# Swapping side chains on a minibinder for RlpA

The target is the endolytic peptidoglycan transglycosylase RlpA from Burkholderiales.

Target sequence: MKRLRAFVCMILSCCLSTVYPASASDPHAKAKSTHERGIDRSGKPRKGEASYYGHKFYKKKMADGTRMNPQSDSAASKTLPLGTKARVTNLENGNSEVVQIRDRGPYVKDRIVDVSPQTADKLGIKKEGTAPVEVKPIEVPQPDGTVKPGTASR

Starting binder: MELLMEVKKNGITIRKYKDDDGNLIIELQKNKAAVTFEFENGKAEAKGHGPVTKETLYEFKEVLDELSEEERKKVKDILDELIEELENQ

Every structure and every effect on binding described here comes from computation, not experiment.

## L4→M/K32→H

The starting design, our first incumbent, has no reliable placement on the target, so we cannot assign contacts to its strand residue L4 or loop residue K32. Swapping both leaves predicted binding about the same. H32 lies against target T130 and hydrogen-bonds to it, with a backbone hydrogen bond to target R111, while M4 finds no steady partner. These contacts bring no clear gain, and the incumbent stays.

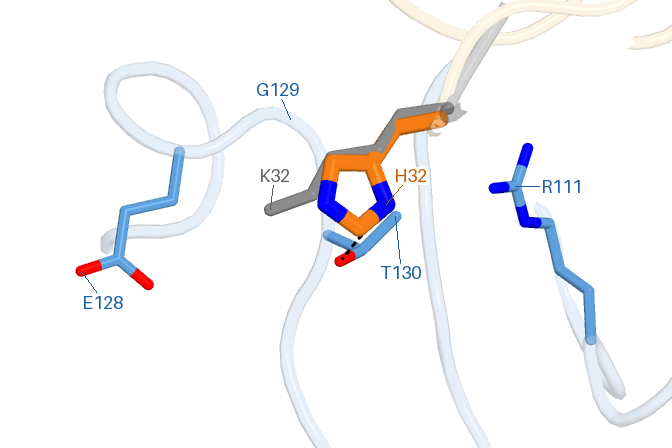
K32→H near target R111, G129 and T130, with the old side chain gray, the new one orange and target residues blue. Here and below, any dashes link polar atoms that lie close in one sampled model; some don't hold up in repeat predictions, and the text doesn't count them.

## K47→R/L82→M

Binder K47 is on the fifth strand and L82 on the second helix, neither with defined contacts. Again the prediction hardly moves. R47 forms a salt bridge with target D103 and a hydrogen bond to the backbone of target R104, and M82 rests on target F57. The chemistry is sensible, but this pair alone does not displace the incumbent.

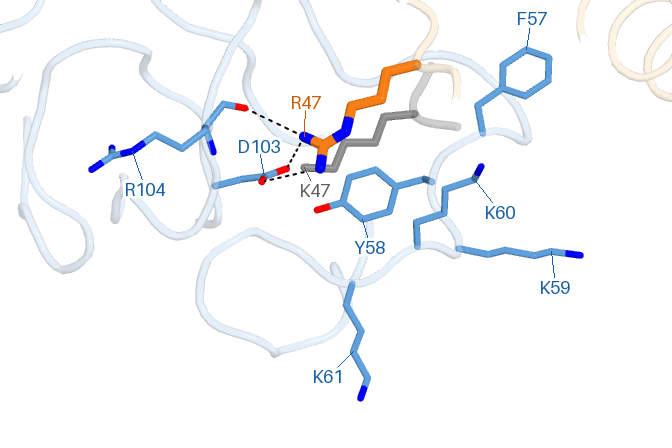
K47→R with target F57, D103 and R104.

## T36→Y/L57→Y

Tyrosines replace binder T36, on the fourth strand, and L57, on the first helix; neither has a known partner. The variant is predicted to bind more weakly and is dropped. It cannot be placed reliably either, so contacts offer no explanation.

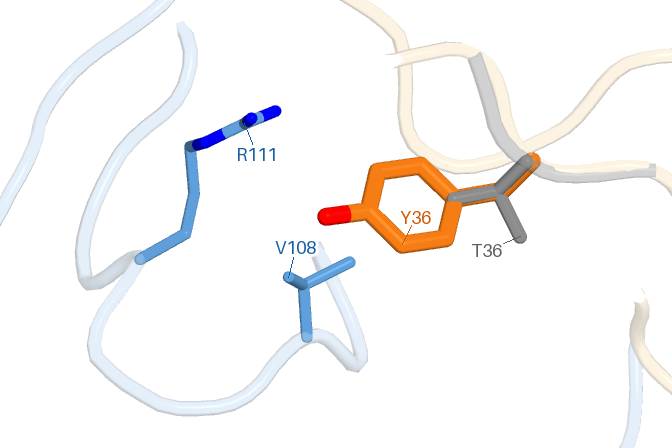
T36→Y near target V108 and R111, with the old binder laid onto the new pose.

## D20→E/A46→L/G50→D/L82→R

These swaps touch two binder loops (D20, G50), the fifth strand (A46) and the second helix (L82), all still without assigned contacts. The variant comes out behind in the prediction, and its placement remains uncertain. Larger side chains at the small 46 and 50 positions might crowd the strand's approach, but we cannot separate the four effects. The starting design stands.

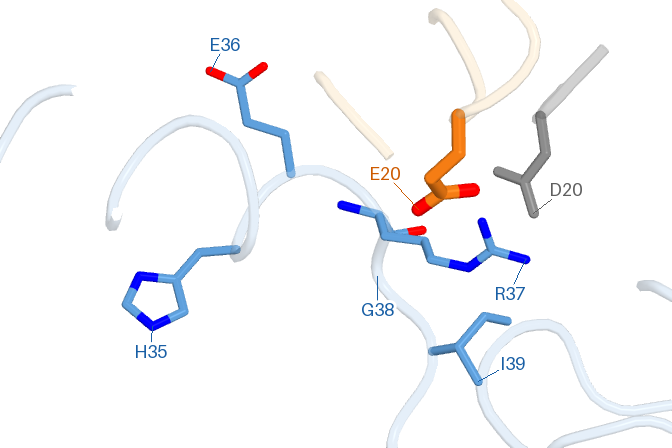
D20→E beside target residues H35 to I39.

## A46→G/K47→R/D77→E/L82→M

The K47 and L82 swaps return, joined by changes at A46 on the fifth strand and D77 on the second helix, again with no prior contacts to compare. Predicted binding is stronger, and this becomes the incumbent.

R47 bridges to target D103 and lies against target F57, while M82 meets target K56 and F57. G46 only grazes target F57 and K60, and E77 has no steady contact. Since K47→R/L82→M alone was neutral, one or both added swaps seem to matter, perhaps together with that pair. Losing the methyl at 46 may let the strand settle closer.

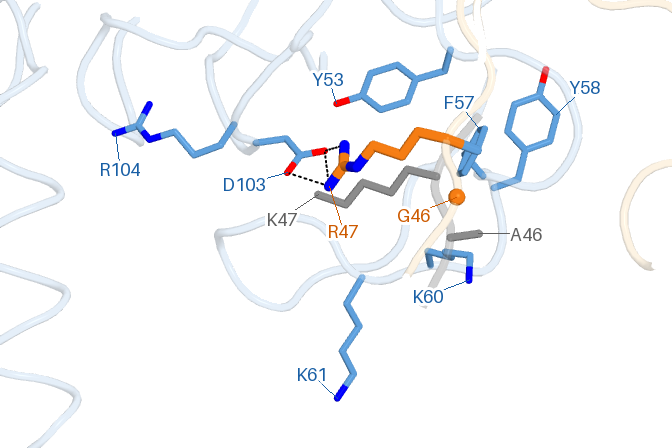
K47→R and A46→G among target F57, K60, D103 and R104.

## I25→L/E81→M

In the new incumbent, I25 on the third strand leans against target Y107, and helical E81 forms a salt bridge with target K56. Replacing them is predicted to impair binding, so neither swap is kept. The complex loses its defined arrangement. Methionine cannot pair with lysine's charge, and leucine may suit the strand less well than β-branched isoleucine.

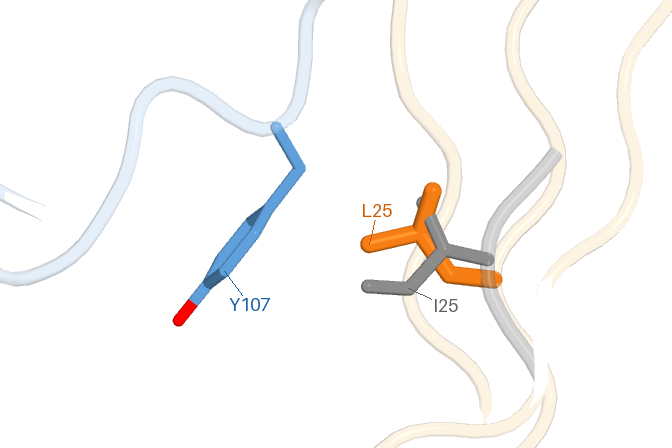
I25→L next to target Y107.

## I25→E/E38→Q/R47→K/E85→D

Binder I25 and E38 both contact target Y107, R47 engages target F57 and D103, and E85 pairs with target K59. The variant falls far behind in the prediction and is discarded. No dependable placement survives. A carboxylate at 25 is probably a poor partner for an aromatic face, and lysine lacks arginine's flat, multiply hydrogen-bonding head, but any of the four could contribute.

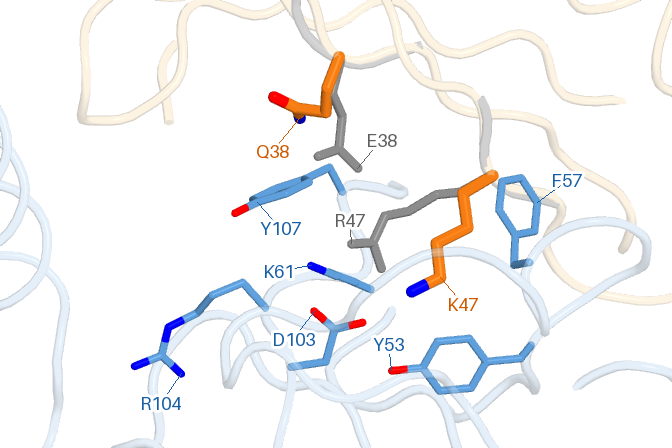
R47→K and E38→Q near target F57, D103 and Y107, with the variant laid onto the earlier design's pose.

## D21→H/P51→I

Both are binder loop residues: D21 hydrogen-bonds to target T34, and P51 sits against target G129. Predicted binding is weaker, and the incumbent holds. I51 still reaches G129, but H21 has no steady partner. Elsewhere, binder Q89 comes to rest on target K56, and binder E85 loses its bridge to target K59. The missing hydrogen bond or the loss of proline's rigidity could be responsible.

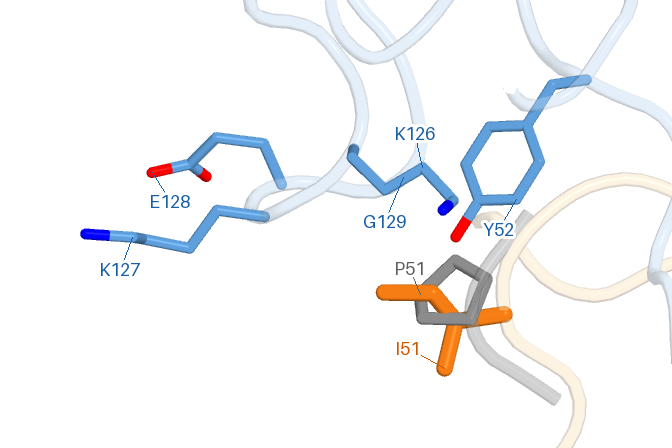
P51→I near target Y52, E128 and G129.

## M1→Y/D20→A/K32→Y/E45→Y

Binder M1 lies on target Y107, while D20 and E45 just brush target G38 and K60, respectively. K32 does more, contacting target G129 and T130 and hydrogen-bonding to T130 and, through the backbone, target R111. This variant is predicted to bind much more weakly and is set aside. Its position on the target becomes uncertain; three new rings may simply be too much bulk.

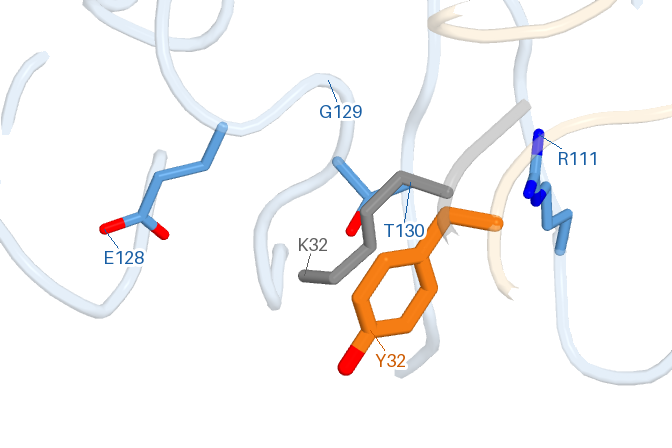
K32→Y with target R111, E128, G129 and T130.

## M1→Q/D20→I/E85→Y/L86→F

Binder M1, on target Y107, and D20, grazing target G38, change again. So do helical E85, paired with target K59, and L86, against target H55. The swaps are predicted to impair binding and are not kept. With no reliable model of the complex, I can only suggest that a more polar residue 1 or a bulkier helix end fits less well.

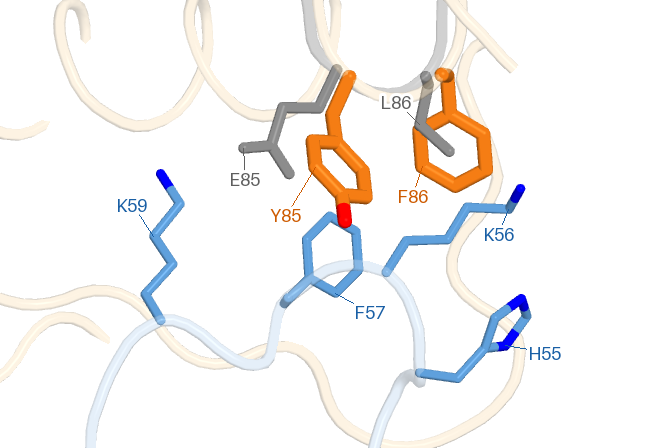
E85→Y and L86→F beside target H55, K56, F57 and K59.

## Y17→H/D19→R

On the binder's second strand, Y17 makes only glancing contact with target Y107 and K109, and D19 has no steady partner. The variant is predicted to bind far more tightly and takes over as incumbent.

R19 lies against target Y107 and hydrogen-bonds to it, while H17 remains peripheral. Binder E27 gains a hydrogen bond to the backbone of target K109. The bridge from binder E85 to target K59 disappears, so it looks dispensable. Arginine's length and flat guanidinium suit a tyrosine, making R19 the likelier contributor, though the smaller H17 could also help.

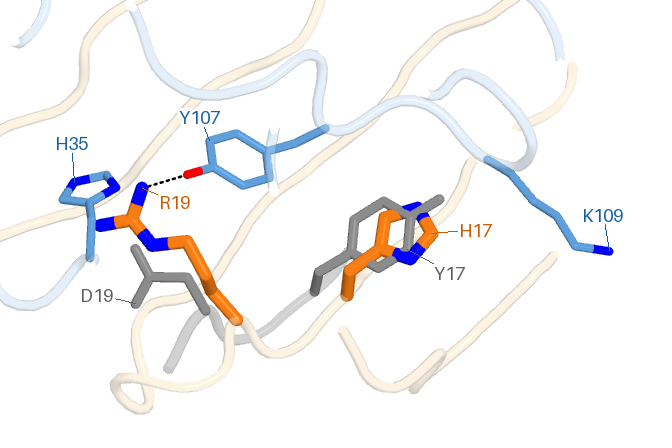
Y17→H and D19→R with target H35, Y107 and K109.

## R19→A/P51→T

This pair removes binder R19, with its packing and hydrogen bond to target Y107, and P51, which meets target G129. Predicted binding is much weaker, and the incumbent is retained. The binder no longer docks in a defined way. Alanine cannot reproduce arginine's reach, and threonine may loosen the loop; either could account for the loss.

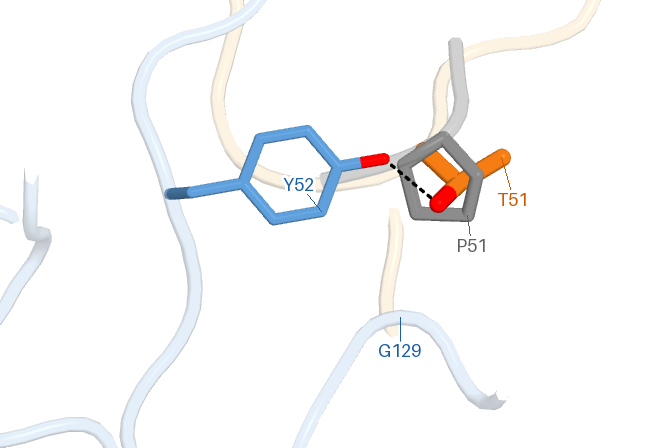
P51→T near target Y52 and G129.

## I12→V/E66→A

Neither binder I12, on the second strand, nor E66, on the first helix, steadily touches the target. The variant comes out ahead in the prediction and becomes the incumbent. V12 and A66 make no steady contact either, so the interface does not explain the gain. An effect on the binder's own fold is possible.

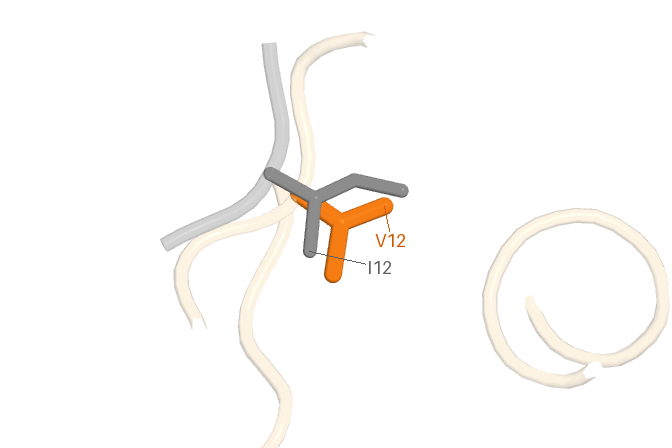
I12→V, with no target residue close enough to be drawn.

## R19→F/D20→I

Binder R19 holds target Y107, and neighboring D20 skims target R37 and G38. Making both hydrophobic is predicted to impair binding severely, so the incumbent stays. F19 still lies against Y107 but loses the hydrogen bond, and I20 meets target T34. Farther off, binder G50 loses its backbone hydrogen bond to target S51. Packing alone may be insufficient at 19, although the swap at 20 confounds that reading.

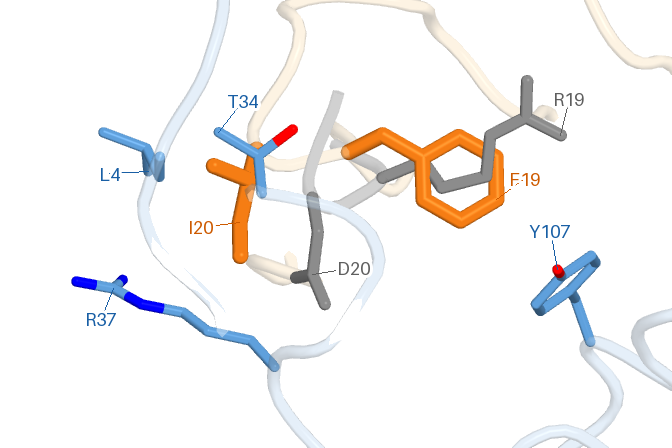
D20→I and R19→F near target T34, R37 and Y107, with the old binder laid onto the new pose.

## V52→L/Q89→A

Binder loop residue V52 nestles against target F57, and terminal Q89 lightly touches target H55. The variant is predicted to bind far more weakly and is dropped. Neither new side chain keeps a steady contact. Two hydrogen bonds also go: binder R47 to the backbone of target R104, and binder G50 to target S51. Leucine may fit poorly where valine sat and disturb the adjoining strand, though Q89→A cannot be excluded.

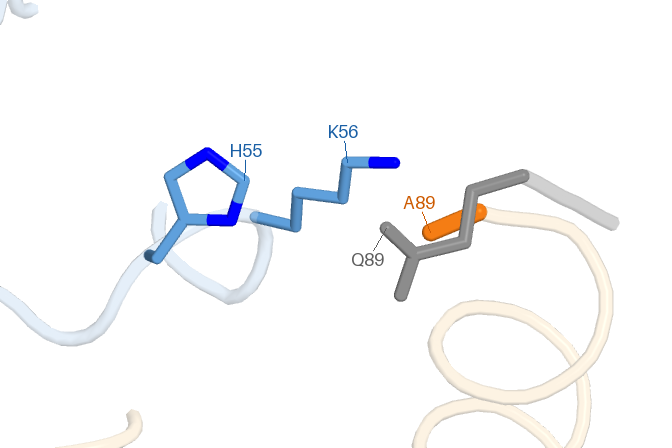
Q89→A beside target H55 and K56.

## R19→K/E27→P/N31→V/L86→H

Binder R19 engages target Y107, and E27 rests on target V108 while hydrogen-bonding to the backbone of target K109. N31 grazes target R111, and L86 contacts target F57. The prediction puts this variant far behind, and it is not kept.

The binder shifts. K19 and H86 have no steady contacts, P27 meets Y107 instead, and V31 still only grazes R111. Binder K32 loses its hydrogen bond to target T130, E38 its contact with Y107, and R47 its bond to the target R104 backbone. Proline may distort the third strand, and charge alone seems not to preserve the contact at 19.

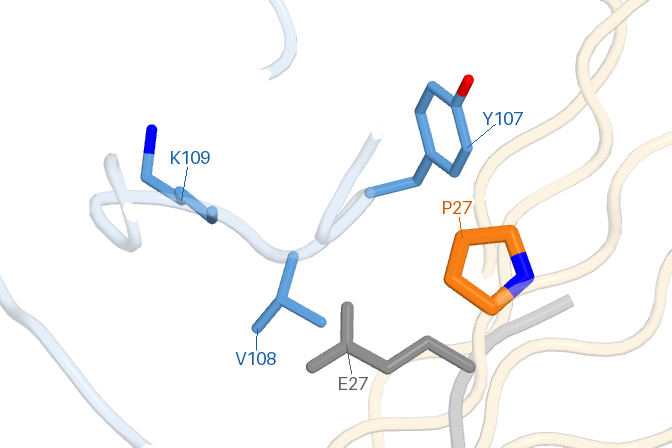
E27→P with target Y107, V108 and K109.

## The resulting design

The best design is the incumbent established by I12→V/E66→A, carrying I12→V/Y17→H/D19→R/A46→G/K47→R/E66→A/D77→E/L82→M in all. It is predicted to bind far more tightly than the start, with a well-defined modelled interface.

Final binder: MELLMEVKKNGVTIRKHKRDDGNLIIELQKNKAAVTFEFENGKAEGRGHGPVTKETLYEFKEVLDALSEEERKKVKEILDEMIEELENQ

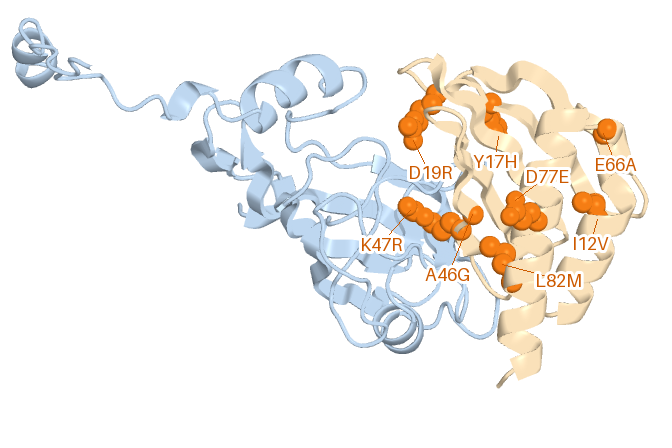
The whole final complex, target pale blue and binder pale orange, with side chains that differ from the start as orange spheres.

## What the predictions favor against RlpA

The predictions favor enclosing two aromatic residues in the target's loops. Target Y107 is surrounded by binder M1, R19, I25 and E38, with arginine at 19 supplying both packing and a hydrogen bond. Target F57 takes aliphatic side chains: binder V52, M82 and L86. Nearby, binder R15 lies against target K109, and E27 and A34 cover target V108.

Backbone pairing also anchors the modelled complex. Binder G48 hydrogen-bonds to target G54 and F57, and G50 to target S51 and Y52, which argues for keeping both glycines. Between them, binder H49 contacts target P106 and V108 and hydrogen-bonds to target D114. Binder R47 pairs with target D103, E45 with target K59, and K32 hydrogen-bonds to target R111 and T130, with P51 against target G129.

The predictions discourage replacing binder R19 or P51, enlarging V52, putting proline in the third strand, and adding bulky aromatics around the rim. Every variant combined swaps, however, so these are inferences about individual positions, none of which was tested alone.